# A Nanobody on the Helix–Strand Face of an ArnR1-like Winged Helix Domain

The surface covered by the binder lies where a helix of the target runs out through a short turn into a β-strand. The helix offers nonpolar side chains beside acidic ones, and the strand adds further acids and an asparagine. The target is an ArnR1-like winged helix-turn-helix domain-containing protein from Methanosarcinales, and the binder is a single-domain antibody (nanobody). All structures and all reported gains, losses and neutral effects are computational estimates, not measurements.

Target sequence: MRDLIITSNRNYNGDILRKDRSRWEIVQDLLKVTKEEKKVKKTRIMQGAYLDWRNFQRYFVFLLEEGLIENCDSNCYEITKRGEELIRRLDQVDEILNRKV

Starting nanobody sequence: QVQLQESGGGLVQPGGSLRLSCAASGTTRPLKIYGWYRQAPGKERELVASIYSSGRLKYAESVEGRFTISRDNVKNTLYLQMNSLKPEDTAMYYCRDDLTDSWGQGTQVTVSS

The predicted pose of the binder on its target:
Amino acid sequence: MRDLIITSNRNYNGDILRKDRSRWEIVQDLLKVTKEEKKVKKTRIMQGAYLDWRNFQRYFVFLLEEGLIENCDSNCYEITKRGEELIRRLDQVDEILNRKV
Amino acid sequence: QVQLQESGGGLVQPGGSLRLSCAASGTTRPLKIYGWYRQAPGKERELVASIYSSGRLKYAESVEGRFTISRDNVKNTLYLQMNSLKPEDTAMYYCRDDLTDSWGQGTQVTVSS
Repeated sequence: MRDLIITSNRNYNGDILRKDRSRWEIVQDLLKVTKEEKKVKKTRIMQGAYLDWRNFQRYFVFLLEEGLIENCDSNCYEITKRGEELIRRLDQVDEILNRKV
Repeated sequence: QVQLQESGGGLVQPGGSLRLSCAASGTTRPLKIYGWYRQAPGKERELVASIYSSGRLKYAESVEGRFTISRDNVKNTLYLQMNSLKPEDTAMYYCRDDLTDSWGQGTQVTVSS
């Protein structure tokens, strides 16, 4: 059985990045990090989804504007019901398109 | 670097009104995602209201129906209209740019008879 080898590219500040994802995969990763960590700091969401700061800022604006996440107390964010629904729908699409059936 | 300056705080009687302003400088771009936060003595800083570039609004439950957040993109200014003020609204009020994590210095609101 062949092992899955996961590699990462480091950039500018030594951060681990993943550059081979579609926009939907990036949104899915961001929402899952936010859901799992509850009341999570912005930098934690960025790091957990393996994004650099510039790409993260664009997705972060999108997530807030669409009401997929929302700010809570100072310096924290959490997933909304709308965000959880999007995770479910993206997981269904992922099962169809990326499942090794 | 965005610089934020709050104003409009003061001493007011219960049931009174105040309008806070937050002037943003150091940028020519429209305000995108901003919020008002407050911190009462001995408490943690809490969210009061947020406004998004789409026009979406969010209010803390404790202020809903009494406070109104708005903005003027021409003046790069964020506002908080506070009506029916209560002693529990006494706090230092801050505006924040959620994109850059920039905070203002705060303006004191004191509601006392």

Residues are numbered sequentially along each chain. In the starting model, binder Ile33 and Leu99 met the target's helix at Leu64 and Val61, while binder Tyr37, Ser50, Tyr52 and Lys58 gathered around target Asn71. Lys58 also formed a salt bridge with target Glu70. The template is always the best design so far.

## The Nonpolar Helix Face

The first round combined glycine in place of Pro30 with tyrosine in place of Ile33, both in CDR1. Pro30 had no steady target contact, whereas Ile33 packed against target Leu64. The model judged that the pair weakened the interface with the target, so the template stayed as it was. Neither new residue was placed with confidence. Tyrosine is larger and more polar than isoleucine, which may have disturbed the nonpolar contact, but the two effects cannot be separated.

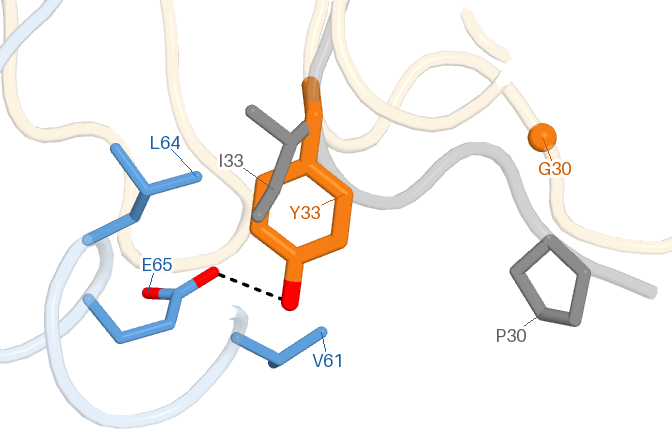
Close-up of tyrosine in place of Ile33 and glycine in place of Pro30, near target Val61, Leu64 and Glu65; old side chains are gray, new ones orange and target residues blue. Throughout, dashed lines are the polar contacts of just the one model drawn; the text counts only contacts that most of the models share.

The second round placed lysine at Arg56 in CDR2 and tryptophan at Leu99 in CDR3. Arg56 made only marginal contact with target Gly67; Leu99 packed against target Val61. Under this pair, predicted binding to the target was worse, and the template was kept. Neither replacement had a confidently modelled contact. Tryptophan's bulk may have suited the space beside Val61 poorly.

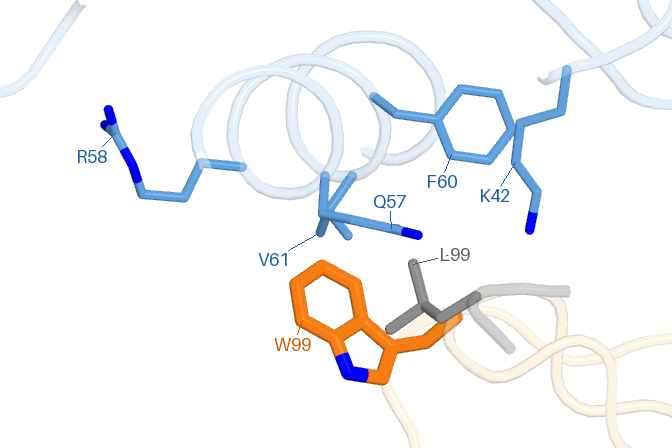
Close-up of tryptophan in place of Leu99, with target Lys42, Gln57, Arg58, Phe60 and Val61.

The third round tried phenylalanine in place of Tyr52 and isoleucine in place of Leu99. Tyr52 hydrogen-bonded to target Asn71, and Leu99 packed against Val61. Binding to the target rose by a wide margin, per the model, and this design became the template. Phe52 now packed against target Glu70, while Ile99 touched both Val61 and Glu65. Ser53 also gained a hydrogen bond to the backbone of Leu64. Ile99 probably helped by keeping a compact nonpolar group on the helix, though the pair shares the credit.

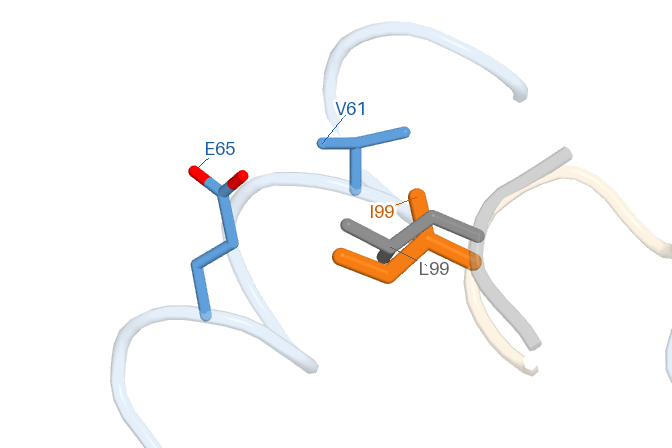
Close-up of isoleucine in place of Leu99, the old binder laid onto the new pose, with target Val61 and Glu65.

## The Turn and Asn71

The fourth round carried three substitutions: methionine for Leu31, histidine for Phe52 and asparagine for Asp98. Leu31 had no steady contact, Phe52 packed against Glu70, and Asp98 hydrogen-bonded to Asn71. As long as all three were included, the binder was predicted to underperform the running best, and the template stood. His52 gained hydrogen bonds to the backbone of Leu64 and Glu65, and Asn98 kept its bond to Asn71. However, Tyr37 lost its bond to Asn71 and Ser53 its bond to Leu64, which may have offset the gains.

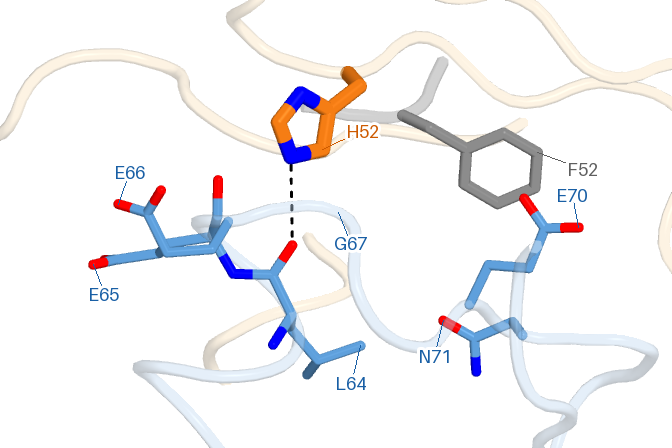
Close-up of histidine in place of Phe52, with target Leu64, Glu65, Glu66, Gly67, Glu70 and Asn71.

The fifth round tested asparagine in place of Asp98 alone, at the same Asn71 contact. The model indicated that the substitution weakened the interface with the target; the template did not change. Asn98 still packed against Asn71, but the hydrogen bond was no longer modelled. Its loss is a plausible reason for the decline.

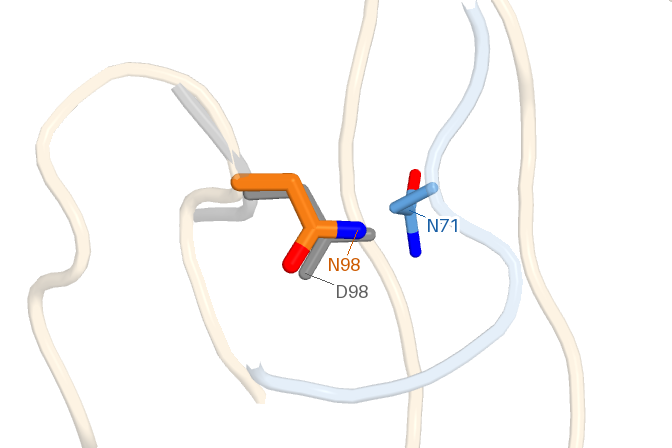
Close-up of asparagine in place of Asp98, with target Asn71.

In the sixth round, asparagine replaced Arg56 and valine replaced Lys58. In the template, these basic residues formed salt bridges with target Glu70 and Glu78, respectively. Under the double substitution, predicted binding was far worse, and the template remained. Neither new side chain had a confident contact. Both positive charges facing acidic residues were gone, a likely cause, although the round does not apportion the loss.

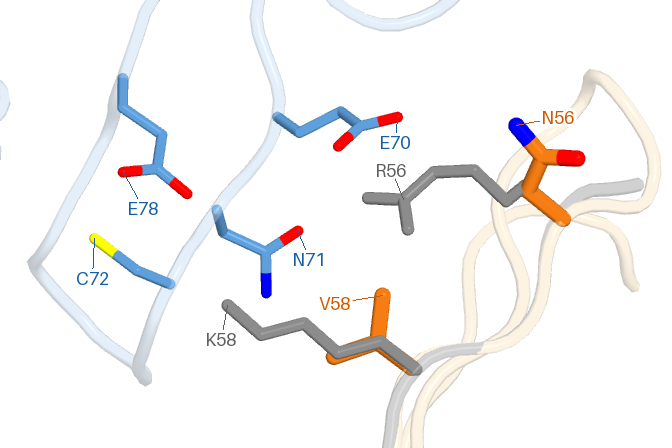
Close-up of valine in place of Lys58 and asparagine in place of Arg56, laid onto the earlier design's pose, with target Glu70, Asn71, Cys72 and Glu78.

The seventh round paired histidine at Phe52 with arginine at Ser53. Phe52 packed against Glu70; Ser53 packed against Glu65 and hydrogen-bonded to the backbone of Leu64, Glu65 and Gly67. Binding to the target dropped, per the model, leaving the template in place. His52 took up backbone hydrogen bonds at those same three residues, and Arg53 formed a salt bridge with target Glu66. Yet Tyr37 and Asp98 both lost their bonds to Asn71, which may have cost more than the new contacts returned.

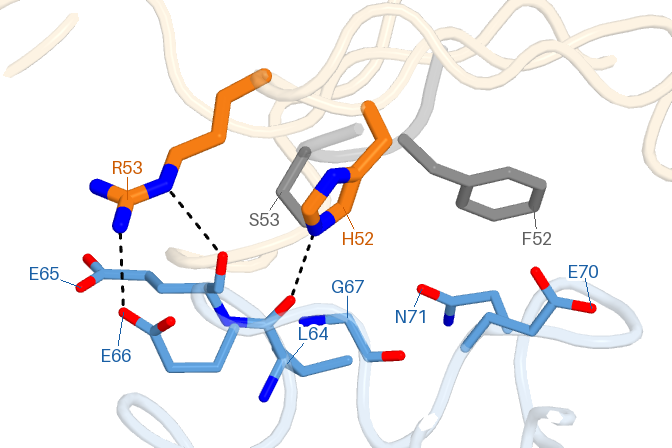
Close-up of arginine in place of Ser53 and histidine in place of Phe52, with target Leu64, Glu65, Glu66, Gly67, Glu70 and Asn71.

## The Centre of the Paratope

The eighth round placed tyrosine at Ile33, which packed against Leu64, with no other substitution. As long as it was included, the binder was expected to underperform the running best by a wide margin; the template was retained. Tyr33 kept the Leu64 contact and added a hydrogen bond to the backbone of Ile69. Elsewhere, Tyr37 and Asp98 lost their bonds to Asn71, and Asp101 its salt bridge with target Lys42. The larger side chain may have displaced these neighbours.

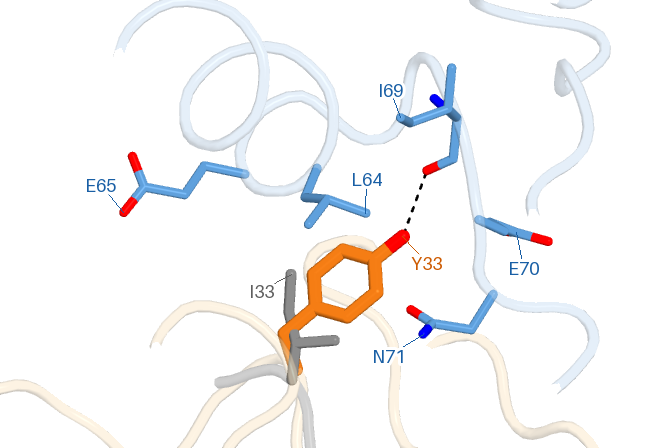
Close-up of tyrosine in place of Ile33, with target Leu64, Glu65, Ile69, Glu70 and Asn71.

The ninth round exchanged Arg56, the salt-bridge partner of Glu70, for glutamine. According to the model, this greatly weakened the interface with the target, and the template held. Gln56 had no confident contact. Glutamine is polar but uncharged, so it could not replace the salt bridge.

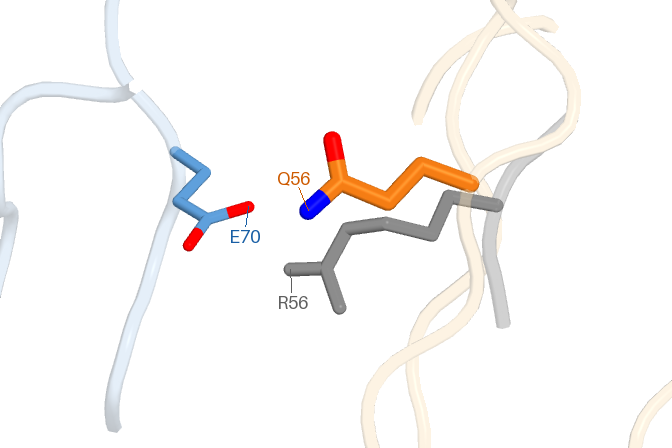
Close-up of glutamine in place of Arg56, with target Glu70.

The tenth round returned tyrosine to position 52, where Phe52 packed against Glu70, and put serine at Asp98, which was bonded to Asn71. Under these two substitutions, predicted binding was far worse, and the template was unchanged. Neither contact was confidently re-formed. Serine is shorter and uncharged, which may have contributed, but the round cannot divide the blame.

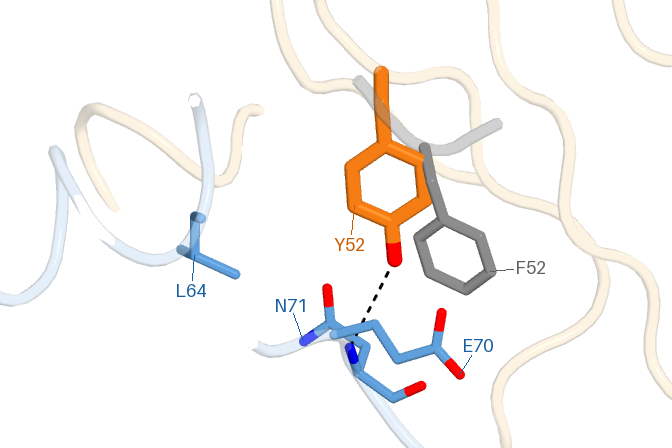
Close-up of tyrosine in place of Phe52, with target Leu64, Glu70 and Asn71.

The eleventh round tried phenylalanine in place of Asp98, again at the Asn71 contact. Predicted binding fell sharply, and the template was kept. No confident contact was modelled for Phe98. A bulky nonpolar ring cannot supply the side-chain hydrogen bond that aspartate made.

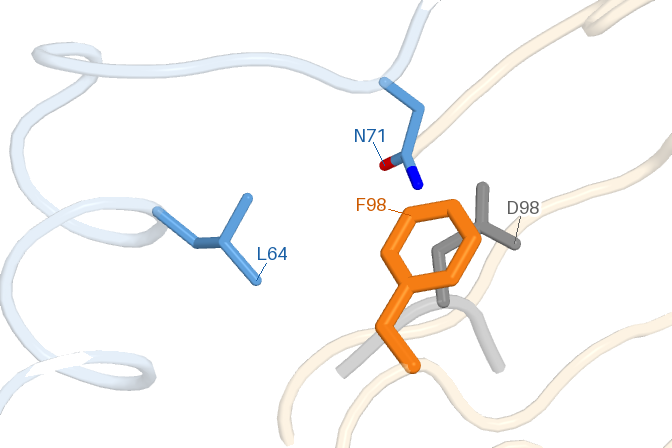
Close-up of phenylalanine in place of Asp98, with target Leu64 and Asn71.

The twelfth round combined leucine at Arg56 with alanine at Arg96. Arg56 bridged to Glu70, while Arg96 packed against target Ser74 and hydrogen-bonded to its backbone. With both substitutions included, the binder was predicted to fall far behind the running best, which remained the template. Leu56 packed against Glu65, Ala96 had no steady contact, and the whole pose shifted. Losing two positive, polar side chains is the likely cause, their shares unknown.

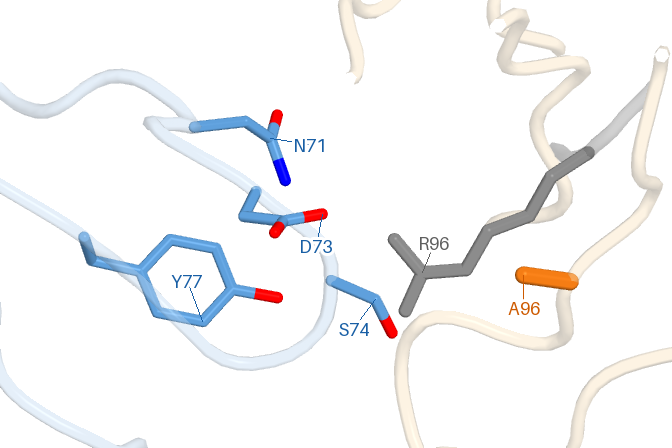
Close-up of alanine in place of Arg96, with target Asn71, Asp73, Ser74 and Tyr77.

The thirteenth round put arginine at Ile33, the residue packed against Leu64. The model suggested a much weaker interface with the target, and the template stood. Arg33 had no confidently placed contact. A charged side chain is a poor substitute for isoleucine against a leucine.

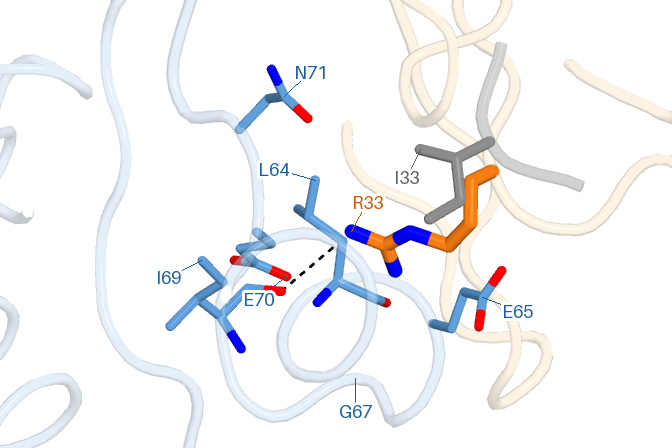
Close-up of arginine in place of Ile33, with target Leu64, Glu65, Gly67, Ile69, Glu70 and Asn71.

The fourteenth round reduced Asp98 to alanine, at the same bond to Asn71. Under this substitution, predicted binding was far worse, and the template did not move. Ala98 made no confident contact; its small nonpolar side chain cannot hydrogen-bond.

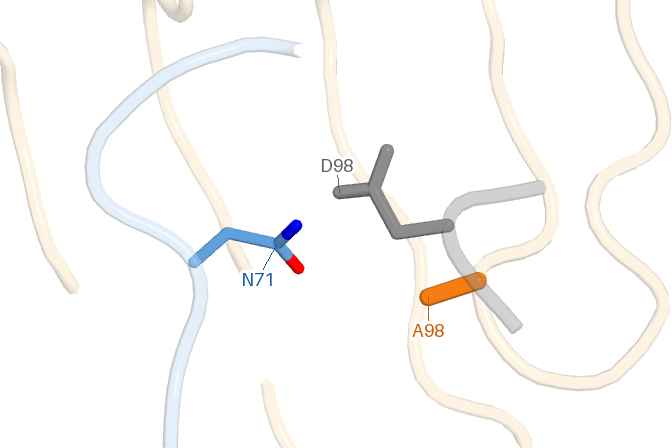
Close-up of alanine in place of Asp98, with target Asn71.

## The Helix–Strand Junction

The fifteenth round joined aspartate at Thr28, tyrosine at Ile33 and asparagine at Asp98. Thr28 had no steady contact, Ile33 packed against Leu64, and Asp98 bonded to Asn71. Binding to the target rose, per the model, and the triple substitution became the template. Tyr33 packed against Leu64 and Glu70 and hydrogen-bonded to both the side chain and backbone of Asn71, while Asn98 made only slight contact. Tyr33 may have taken over the role of Asp98 at Asn71. Asp28 still touched nothing steadily, and its contribution is unresolved.

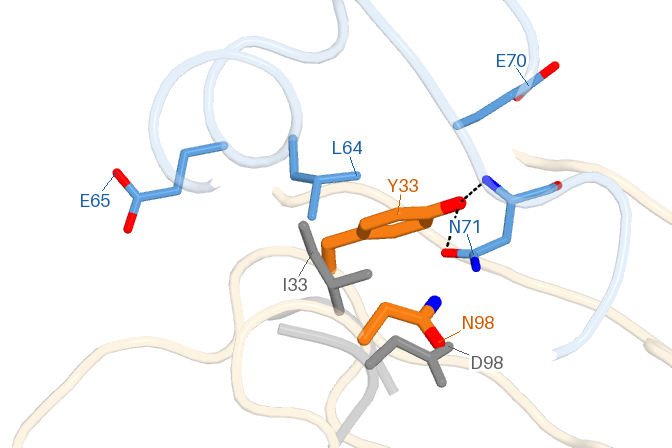
Close-up of tyrosine in place of Ile33 and asparagine in place of Asp98, with target Leu64, Glu65, Glu70 and Asn71.

The sixteenth round replaced Tyr33 with phenylalanine and Ile99 with methionine. Tyr33 held the contacts just described, and Ile99 packed against Val61, Leu64 and Glu65. While it carried both, the binder was predicted to trail the running best by a wide margin; the template was retained. Neither residue was confidently placed. Phenylalanine lacks tyrosine's hydroxyl and cannot replace its side-chain hydrogen bonds, a probable part of the loss.

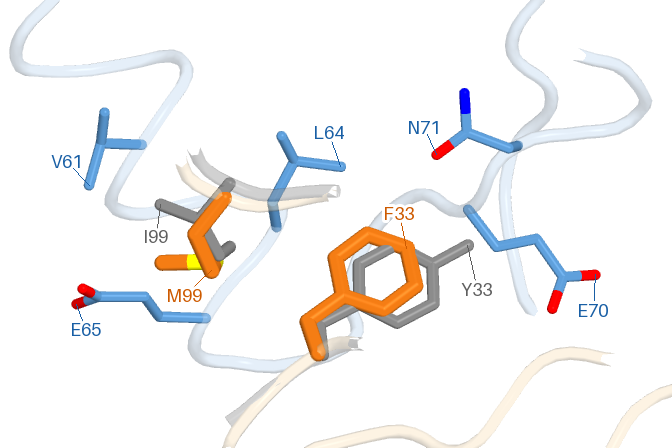
Close-up of phenylalanine in place of Tyr33 and methionine in place of Ile99, laid onto the earlier design's pose, with target Val61, Leu64, Glu65, Glu70 and Asn71.

The seventeenth round introduced asparagine at Tyr33, valine at Phe52 and asparagine at Arg56. Tyr33 was bonded to Asn71, Phe52 packed against Gly67 and Glu70, and Arg56 bridged to Glu70. The model found the interface with the target much weakened, and the template stayed. Asn33 and Val52 made only faint contacts, and Asn56 none that was steady. Two aromatic rings and a positive charge had been lost together, so no single cause can be named.

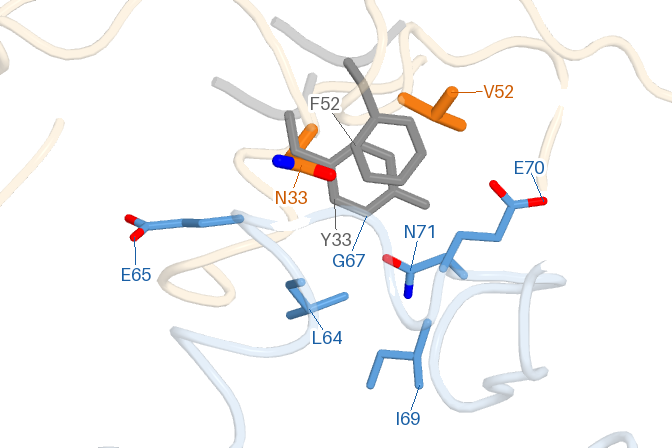
Close-up of asparagine in place of Tyr33 and valine in place of Phe52, with target Leu64, Glu65, Gly67, Ile69, Glu70 and Asn71.

The eighteenth round placed histidine at Phe52, which packed against Gly67 and Glu70. Under this single substitution, predicted binding to the target was better, and the design became the template. His52 hydrogen-bonded to the backbone of Leu64, Glu65 and Gly67, which phenylalanine's side chain cannot do. Similar bonds had appeared in the two earlier, less favourable combinations, so they do not explain the gain alone; the surrounding residues probably mattered too.

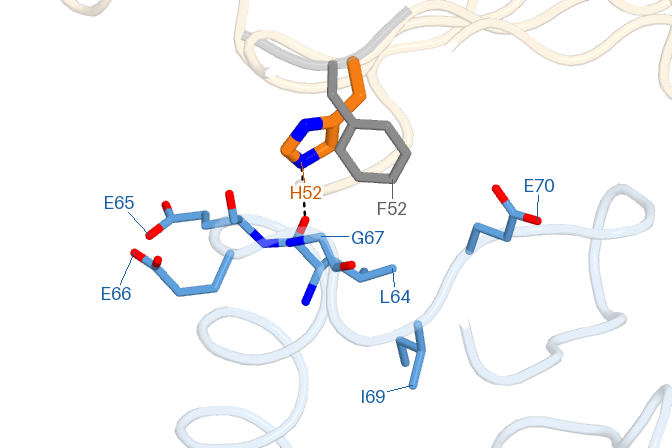
Close-up of histidine in place of Phe52, with target Leu64, Glu65, Glu66, Gly67, Ile69 and Glu70.

This last template was the best design overall, predicted to be far better than the start. It carried Asp28, Tyr33, His52, Asn98 and Ile99.

Final nanobody sequence: QVQLQESGGGLVQPGGSLRLSCAASGTDRPLKYYGWYRQAPGKERELVASIHSSGRLKYAESVEGRFTISRDNVKNTLYLQMNSLKPEDTAMYYCRDNITDSWGQGTQVTVSS

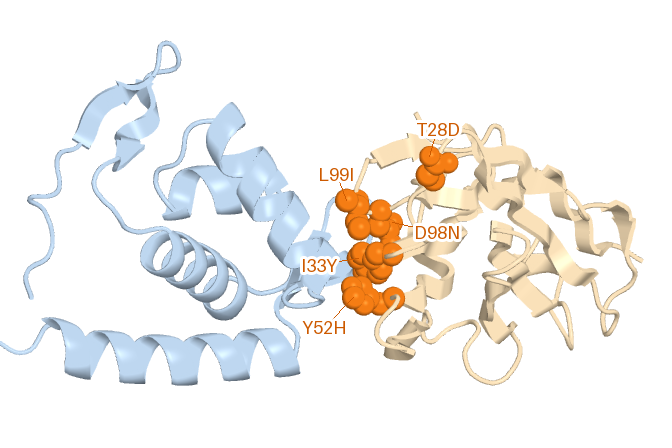
The whole final complex, with the target in pale blue, the binder in pale orange and the side chains that differ from the start as orange spheres.

## What This Surface Wants from a Binder

The predictions favor a positive charge opposite the strand's acids. Arg56 is the clearest case: glutamine alone was far worse, and no other replacement there appeared in a successful combination. Lys58 bridges Glu70 and Glu78 in the final model, but was tested only together with Arg56. Arg96, at Ser74, is likewise worth keeping, with the same reservation.

Against Val61 and Glu65, position 99 appears to want a compact nonpolar side chain such as isoleucine; tryptophan and methionine fared poorly, though always in company. Positions 33, 52 and 98 are best chosen together. Tyr33 was unfavourable alone on the earlier template, yet part of a gain alongside Asp28 and Asn98. At position 98, aspartate suited the earlier template, where alanine and phenylalanine were costly. His52 helped once the newer residues were in place.

What to avoid, by these predictions, is neutralizing the basic residues that face Glu70 and Glu78, placing a charge at position 33 against Leu64, or giving up polar contact with Asn71 without another residue to supply it.